# A minibinder against a DjlA N-terminal domain-containing protein

The target was a co-chaperone DjlA N-terminal domain-containing protein from Hyphomicrobiales.

Target sequence: MFQQLKTFLNNLTGHDDAPHFKDTDPRLAAAALLVHTISIDGIIAEEEKVKLQGVLKRKYQLSDEDTSELIDEANAADKEAVDLYSFTSILKRNLDEEERLDILAMIWDLVYADGVVHEFEDNLVWRIAELLGISTRDRMIMKKRAEKLSR

Starting binder sequence: SMQMKLAAAKAVIDILRVLLKQYGVDSRYYRRAVRLYREAEKGVTEESIRAIVRALLYVIQELEEKAQ

Here is the predicted structure of the unmutated complex.
Amino acid sequence: MFQQLKTFLNNLTGHDDAPHFKDTDPRLAAAALLVHTISIDGIIAEEEKVKLQGVLKRKYQLSDEDTSELIDEANAADKEAVDLYSFTSILKRNLDEEERLDILAMIWDLVYADGVVHEFEDNLVWRIAELLGISTRDRMIMKKRAEKLSR
Amino acid sequence: SMQMKLAAAKAVIDILRVLLKQYGVDSRYYRRAVRLYREAEKGVTEESIRAIVRALLYVIQELEEKAQ
Repeated sequence: MFQQLKTFLNNLTGHDDAPHFKDTDPRLAAAALLVHTISIDGIIAEEEKVKLQGVLKRKYQLSDEDTSELIDEANAADKEAVDLYSFTSILKRNLDEEERLDILAMIWDLVYADGVVHEFEDNLVWRIAELLGISTRDRMIMKKRAEKLSR
Repeated sequence: SMQMKLAAAKAVIDILRVLLKQYGVDSRYYRRAVRLYREAEKGVTEESIRAIVRALLYVIQELEEKAQ
């Protein structure tokens, strides 16, 4: 049954659309958190999308096409999520503390890109850091660093 | 036609809904496929069909793993 369904679906598109990013992929979970942080009412401004593409491409050494696919998958995952726990639990399970700090650093770089952070964004990033198990000390250091670089 | 492909994808969505309940699988890829389908109803494109199919292939993979 399952193979027949897969064959049927592949025939609809006329090529092999094998899954590229599994739902347990930490790259997908990280991208979903970034999308969630910069999305307003489910919409990402073009300027923010360009910055997001650059950050993910550099971090994960992806092609332009793979980066675009990752963002599309992350945007879909974010819209489907009930809360952020599913994403942060994947990251905690698969990444060490330093790697999780790298995720937070990427989030801050995007949030502080214009040097202006709304209270909602600040509270959201703080919650994400808490769910990632990042110490209060490290959160403050990284926020201060991001604020300094945005100047 | 793109509308016929969309209807075919919907049929698979309906089949997978039953199988997900039967195997006790909670799939975010299934929810993604449903959302993409609803968006595509407003203007189907080849890209929208590919996105739906990719999501459904993930659902099938999850069911295969559970069924083992």

All structures and outcomes described here were computed predictions, and none was measured.

## Helix 3 and the target's N-terminal region

When it came to Y58R+I60W, predicted binding improved. In binder helix 3, Tyr58 had rested against target Pro19, Phe21 and Glu73. Arg58 kept the Pro19 contact and a hydrogen bond to the Phe21 backbone, and formed a salt bridge with Glu73. Binder Trp60 lay against target Phe2, Leu5 and Lys6, as isoleucine had, and added a hydrogen bond to the Phe2 backbone. Either the charge pairing or the larger ring could have helped, and both mutations entered the parent sequence, the base for subsequent variants.

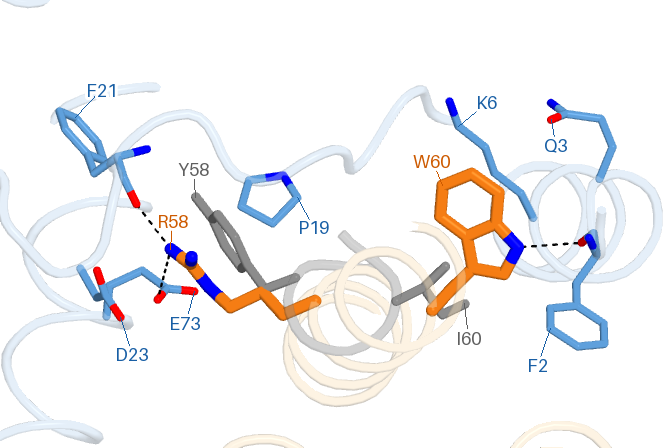
Y58R+I60W, with old side chains in gray, new ones in orange, and target residues including Phe2, Pro19, Phe21 and Glu73 in blue. In every panel, a dashed line is a polar contact in that particular model; the discussion ignores those that don't recur across predictions.

The binder bearing Y29G+W60A was predicted to engage the target less tightly than the parent sequence, and was set aside. Binder Tyr29, in helix 2, had hydrogen-bonded to target Asp23, while Trp60 had covered part of the target's first helix. The variant could not be placed reliably, so the cost of removing these rings could be inferred but not apportioned.

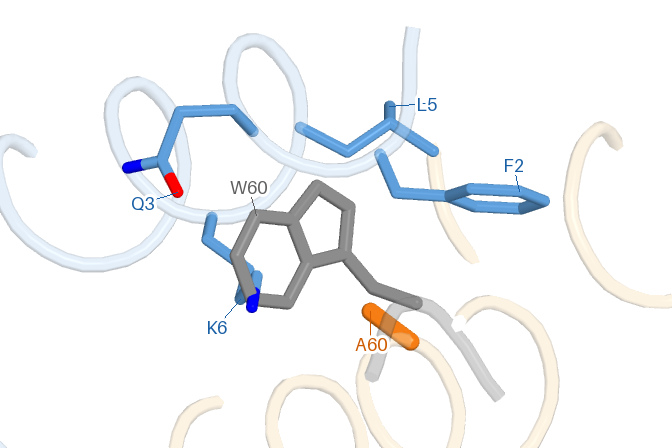
W60A beside target Phe2, Gln3, Leu5 and Lys6.

The outcome of L57Y was a gain in predicted binding, and the mutation was kept. Binder Leu57, in helix 3, had touched target Lys6, Leu9 and Asp17. Tyrosine retained these neighbors, reached Ala18 and Pro19 in the target loop, and hydrogen-bonded to target Asn10. A flat ring with a polar tip appeared to suit this junction of helix and loop, which offered both packing surface and a polar partner.

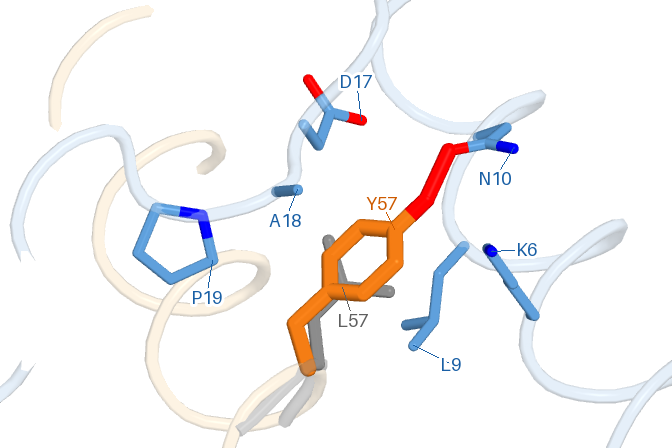
L57Y among target Lys6, Leu9, Asn10, Asp17, Ala18 and Pro19.

## Helix 1 and the edges of the interface

A9L probably left the binder holding the target less tightly, according to the prediction, and was not adopted. In helix 1, binder Ala9 had only grazed target Leu12, whereas leucine packed against it. However, binder Val12 lost contact with target Leu9, and binder Val53 with target Leu12. In this background, the added bulk may have won its own contact at its neighbors' expense.

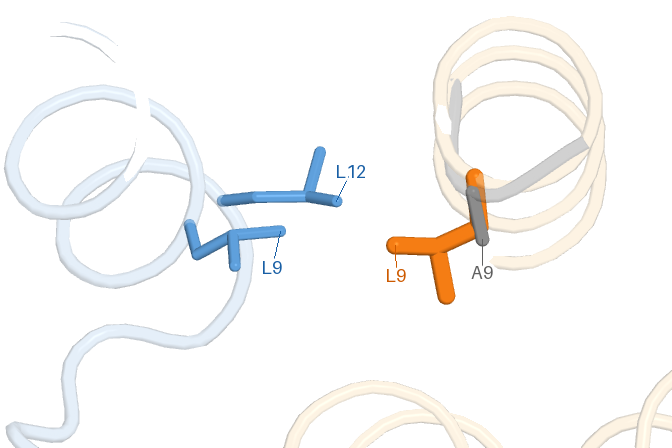
A9L near target Leu9 and Leu12, with the old binder superimposed on the new pose.

With R35I+E46Q+E64W, predicted binding became far worse, and the variant, which had no dependable placement, was dropped. Binder Arg35, in helix 2, had formed a salt bridge with target Glu80, which isoleucine could not replace. In helix 3, binder Glu46 had brushed target Thr13 and binder Glu64 had leaned on target Phe2. The missing salt bridge was a plausible cause, though any of the mutations could have contributed.

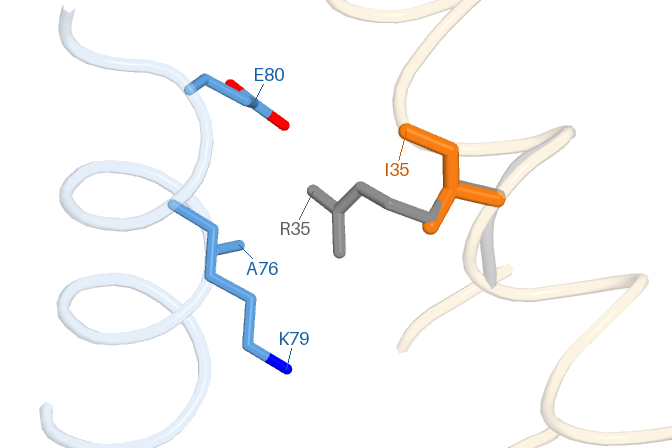
R35I near target Ala76, Lys79 and Glu80, with the variant superimposed on the earlier pose.

The binder bearing A8G was expected to engage the target far less tightly than the parent sequence, which stayed unchanged. Binder Ala8 had set its methyl group against target Phe8. Glycine removed that group and may also have loosened helix 1, but no trustworthy complex emerged to support either explanation.

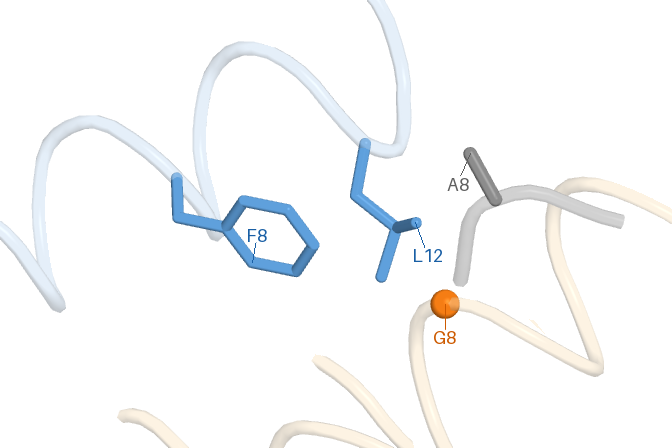
A8G beside target Phe8 and Leu12.

## Around target Leu9, Phe2 and Glu80

The outcome of L56F was a loss of modelled binding, so the parent sequence kept its leucine. Both side chains reached from helix 3 to target Leu9. With the ring present, binder Ala8 and Ile49 gained contact with target Leu12, while binder Val12, Leu19 and Tyr23 parted from target Leu9, Met1 and Phe2, respectively. The larger residue seemed to redistribute the packing unfavorably in this setting.

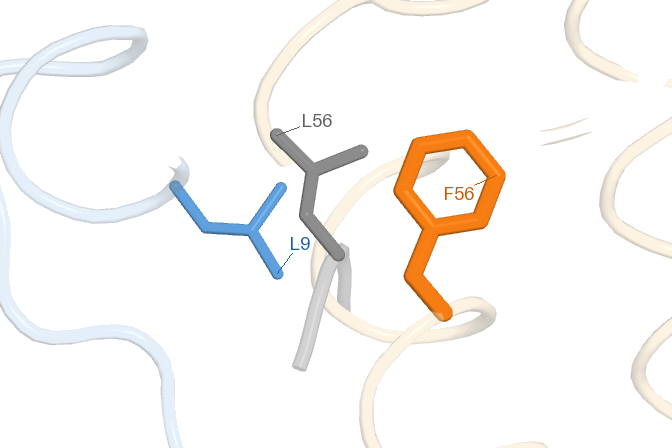
L56F beside target Leu9.

Probably, R32A+E47Q+L63F left the binder with far weaker affinity, as computed, and the variant was discarded. Binder Arg32 had extended from helix 2 to form salt bridges with target Glu73 and Glu80 and to lie against Ala76. In helix 3, binder Leu63 had touched target Phe2, while binder Glu47 had no steady partner. Removing a cation from an acidic surface was a likely liability, but the mutations were not separated and the new binding geometry was uncertain.

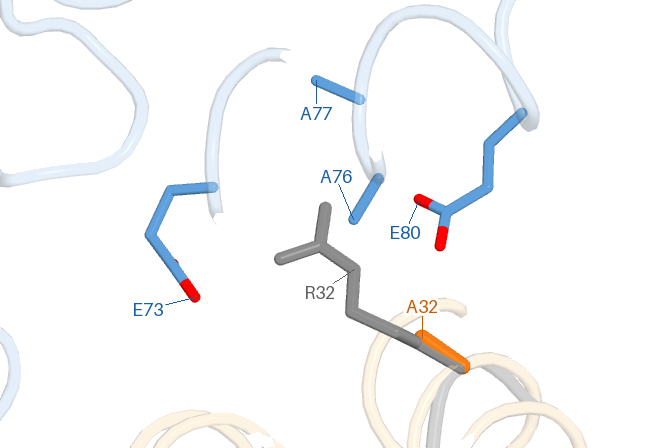
R32A near target Glu73, Ala76, Ala77 and Glu80, with the variant superimposed on the earlier pose.

As for E64A, predicted binding stayed about where it was. Binder Glu64, near the end of helix 3, had rested on target Phe2, which alanine scarcely reached. That peripheral contact apparently mattered little, and the parent sequence retained glutamate.

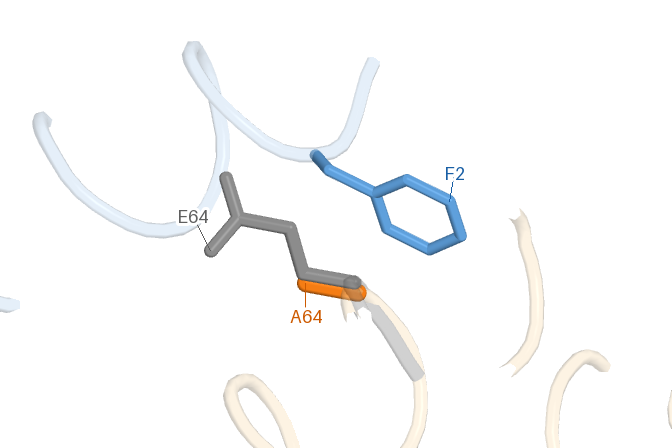
E64A beside target Phe2.

The binder bearing R35Y was predicted to hold the target far less tightly than the parent sequence, and was not kept. Binder Arg35 had paired with target Glu80 despite the nearby positive charge of target Lys79. Tyrosine could not form that salt bridge, and the variant found no convincing pose. This single mutation suggested that arginine's attraction to Glu80 outweighed its repulsion from Lys79.

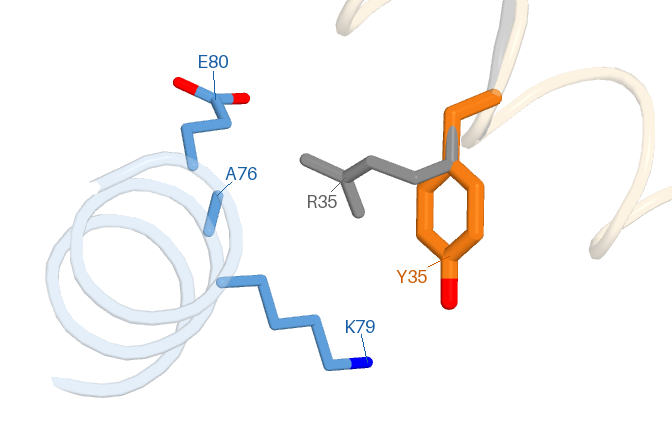
R35Y near target Ala76, Lys79 and Glu80, with the variant superimposed on the earlier pose.

## Helix 1 and the start of helix 3

The outcome of A8G+A9L+E47K was a gain in predicted binding, and all three mutations were carried forward. Binder Gly8 hardly touched target Phe8, binder Leu9 packed against target Leu12, and binder Lys47 formed a salt bridge with target Asp72, although it also approached the like charge of target Lys49. Glutamate at that position had made no lasting contact.

A8G and A9L had each been unfavorable alone in the same parent sequence. The new charge pair may have outweighed their costs, or glycine may have made room for the adjacent leucine. Without a variant carrying only E47K, the credit could not be assigned.

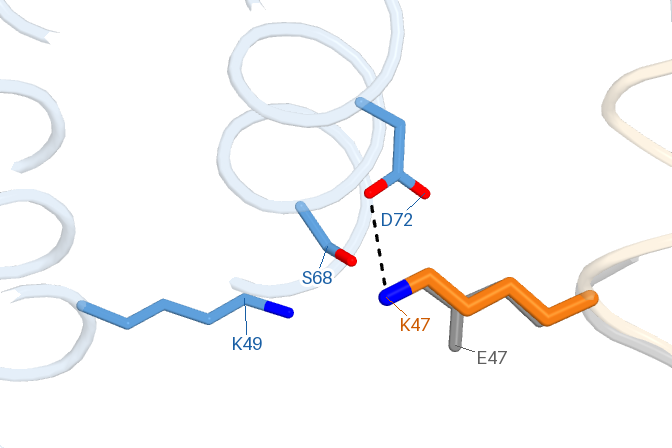
E47K near target Lys49, Ser68 and Asp72.

R50I probably left the binder gripping the target far less tightly, by the prediction, and was rejected. Binder Arg50 had lain against target Asp17 and formed a salt bridge with target Glu65. Isoleucine lost the bridge and only skimmed Asp17, and binder Arg54 stopped packing against target Glu73. A short, nonpolar side chain seemed poorly matched to these acidic surroundings.

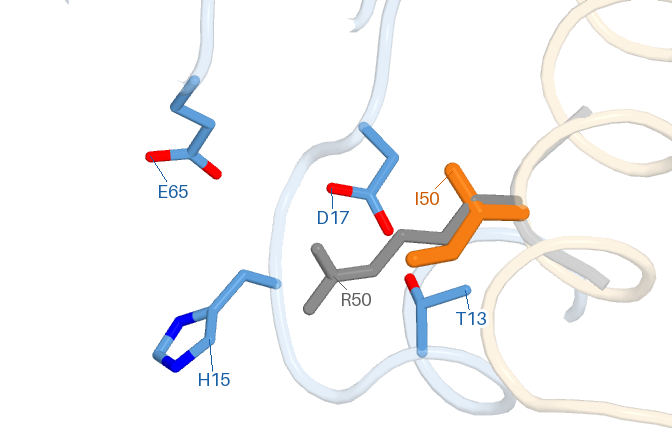
R50I among target Thr13, His15, Asp17 and Glu65.

## Along helix 3 and its neighbors

When it came to L16A+R58Y+W60I, modelled binding fell sharply, and the parent sequence stood. The variant restored the starting residues at binder positions 58 and 60, removing the groups that had paired with target Glu73 and hydrogen-bonded to the target Phe2 backbone. It also shortened binder Leu16 in helix 1, which had lightly touched target Leu5. No reliable pose was obtained. The result agreed with the earlier gain from Y58R+I60W, though L16A could have added to the loss.

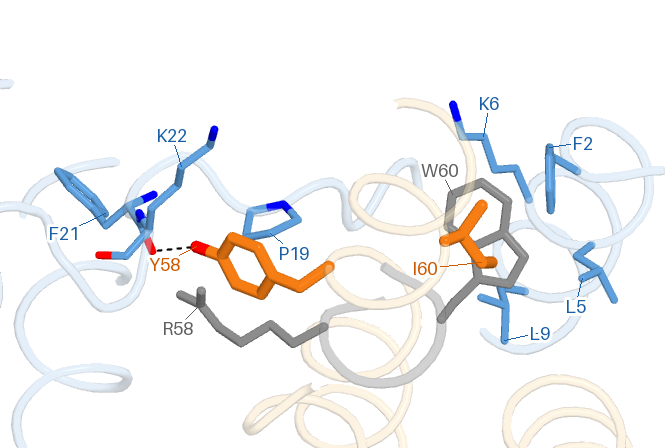
R58Y+W60I with target residues including Phe2, Leu5, Lys6, Pro19 and Phe21.

The binder bearing I49K+R54E was computed to engage the target far less tightly than the parent sequence, and went no further. Binder Arg54 had contacted target Pro19 and Glu69 and formed a salt bridge with Glu73, so glutamate would have faced an acidic patch. Binder Ile49 had made only glancing contact with target Thr13, but a charge there might have disturbed the binder's own packing. With no credible placement, both explanations remained inferences.

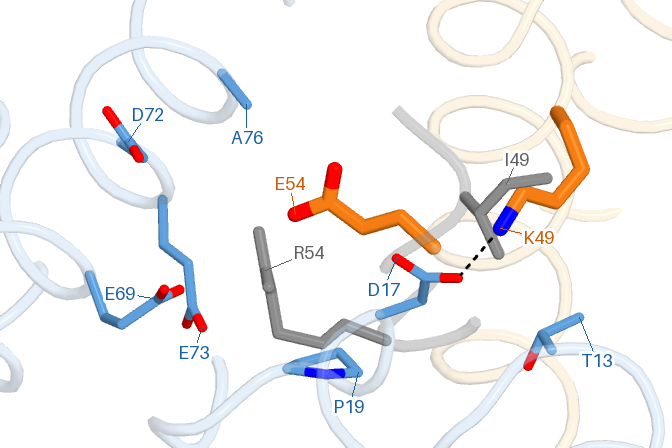
I49K+R54E with target residues including Thr13, Pro19, Glu69 and Glu73.

The outcome of W60V was a large loss of predicted binding, and tryptophan stayed. Valine still touched target Phe2 and Lys6, and also met Leu5, but could not make tryptophan's hydrogen bond to the Phe2 backbone. Binder Leu19 lost target Phe2, and binder Arg54 lost packing against target Pro19 and Glu73. New contacts, including a salt bridge from binder Glu64 to target Lys6, did not compensate. A small hydrophobic residue appeared insufficient here.

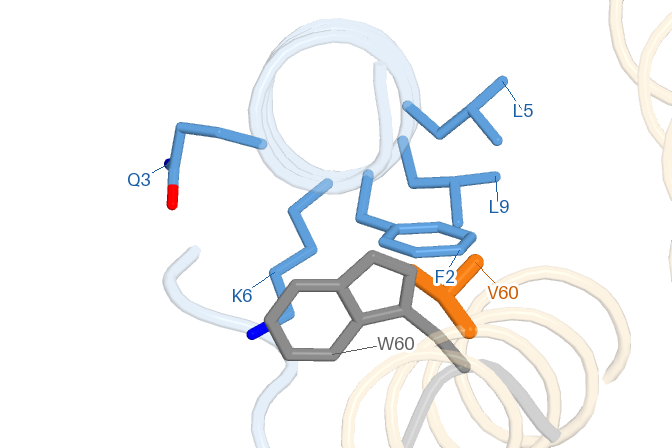
W60V among target Phe2, Gln3, Leu5, Lys6 and Leu9.

Probably, L19V+L56I+R58Q left the binder much less tightly attached, as modelled, and none of these mutations was retained. Binder Leu19 and Leu56 had touched target Phe2 and Leu9, respectively, and their β-branched replacements were less suited to helices. Glutamine lacked the charge with which binder Arg58 had engaged target Glu73. The complex was too uncertain to show which change mattered most.

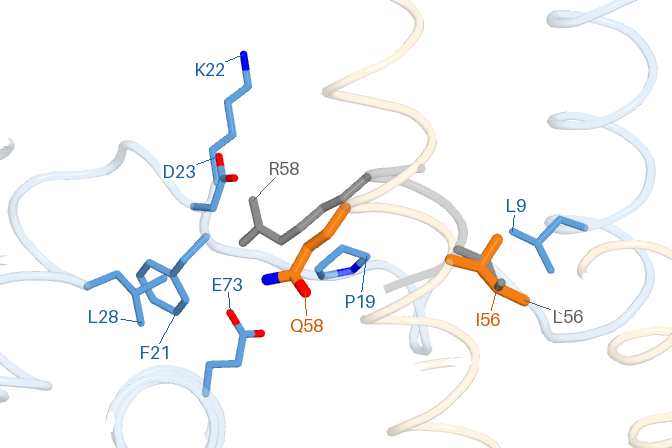
L56I+R58Q with target residues including Leu9, Pro19, Phe21 and Glu73.

With E46A, predicted binding became far worse, and glutamate was retained. Neither residue made steady contact with the target from this site near the start of helix 3, and the only other change was a new contact between binder Val53 and target Thr13. The contacts did not explain the loss.

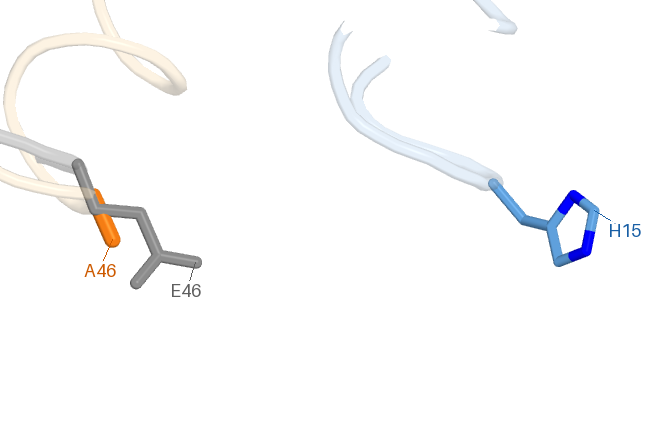
E46A with target His15.

The binder bearing L56F was now predicted to engage the target more tightly than the parent sequence, and the mutation was adopted. Binder Phe56 met target Leu9, as leucine had. Binder Trp60 gave up its backbone hydrogen bond but spread onto target Leu5 and Leu9, and binder Tyr29 settled against target Asp23. Binder Leu9 and Tyr23 lost contact with target Leu12 and Phe2, respectively.

The same mutation had been unfavorable before A8G+A9L+E47K entered the parent sequence. Those changes may have altered how the ring was accommodated, allowing broader packing by Trp60.

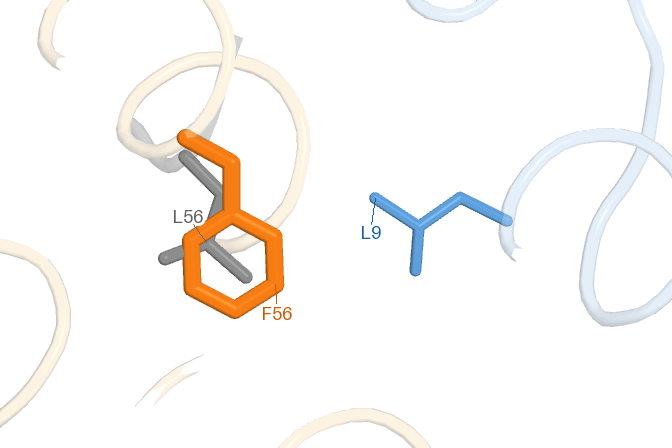
L56F beside target Leu9.

## The interface as a whole

The best design carried A8G+A9L+E47K+L56F+L57Y+Y58R+I60W. Its predicted binding was far better than that of the starting binder, and its interface was modelled with confidence.

Final binder sequence: SMQMKLAGLKAVIDILRVLLKQYGVDSRYYRRAVRLYREAEKGVTEKSIRAIVRAFYRVWQELEEKAQ

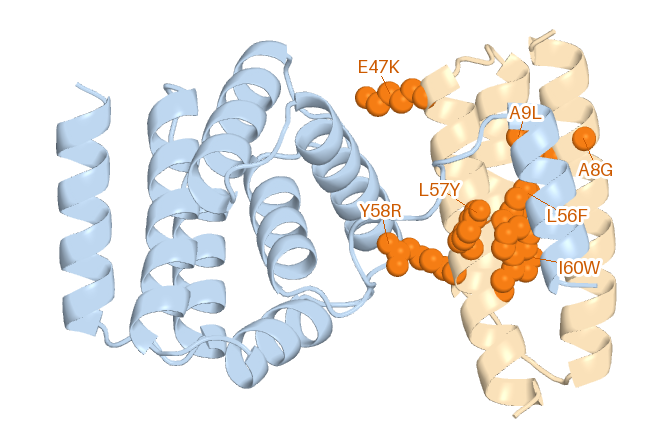
The final complex, with the target in pale blue, the binder in pale orange, and side chains that differ from the start as orange spheres.

The predictions favored aromatic residues on binder helix 3 facing the target's N-terminal region. Trp60 covered target Phe2, Leu5, Lys6 and Leu9, and its breadth seemed more important than its hydrogen bond. Binder Tyr57 spanned target Asn10 and the loop around Pro19. Binder Phe56 suited target Leu9, but only in the background containing A8G+A9L+E47K.

Against the target's acidic helix, the predictions favored long, positively charged side chains. Binder Arg35 and Arg50, paired with target Glu80 and Glu65, had the clearest support, because single replacements sharply lowered predicted binding. Binder Arg32, Arg54 and Arg58 around target Glu73, and binder Lys47 at target Asp72, fitted the same pattern but were changed only in combinations.

The changes to avoid, on these predictions, were neutralizing or reversing those charges, shrinking Trp60, and replacing binder Glu46 with alanine despite its lack of a steady partner. Binder Glu64 tolerated alanine, while mutations at binder positions 8, 9 and 56 had to be judged together with the rest of the sequence.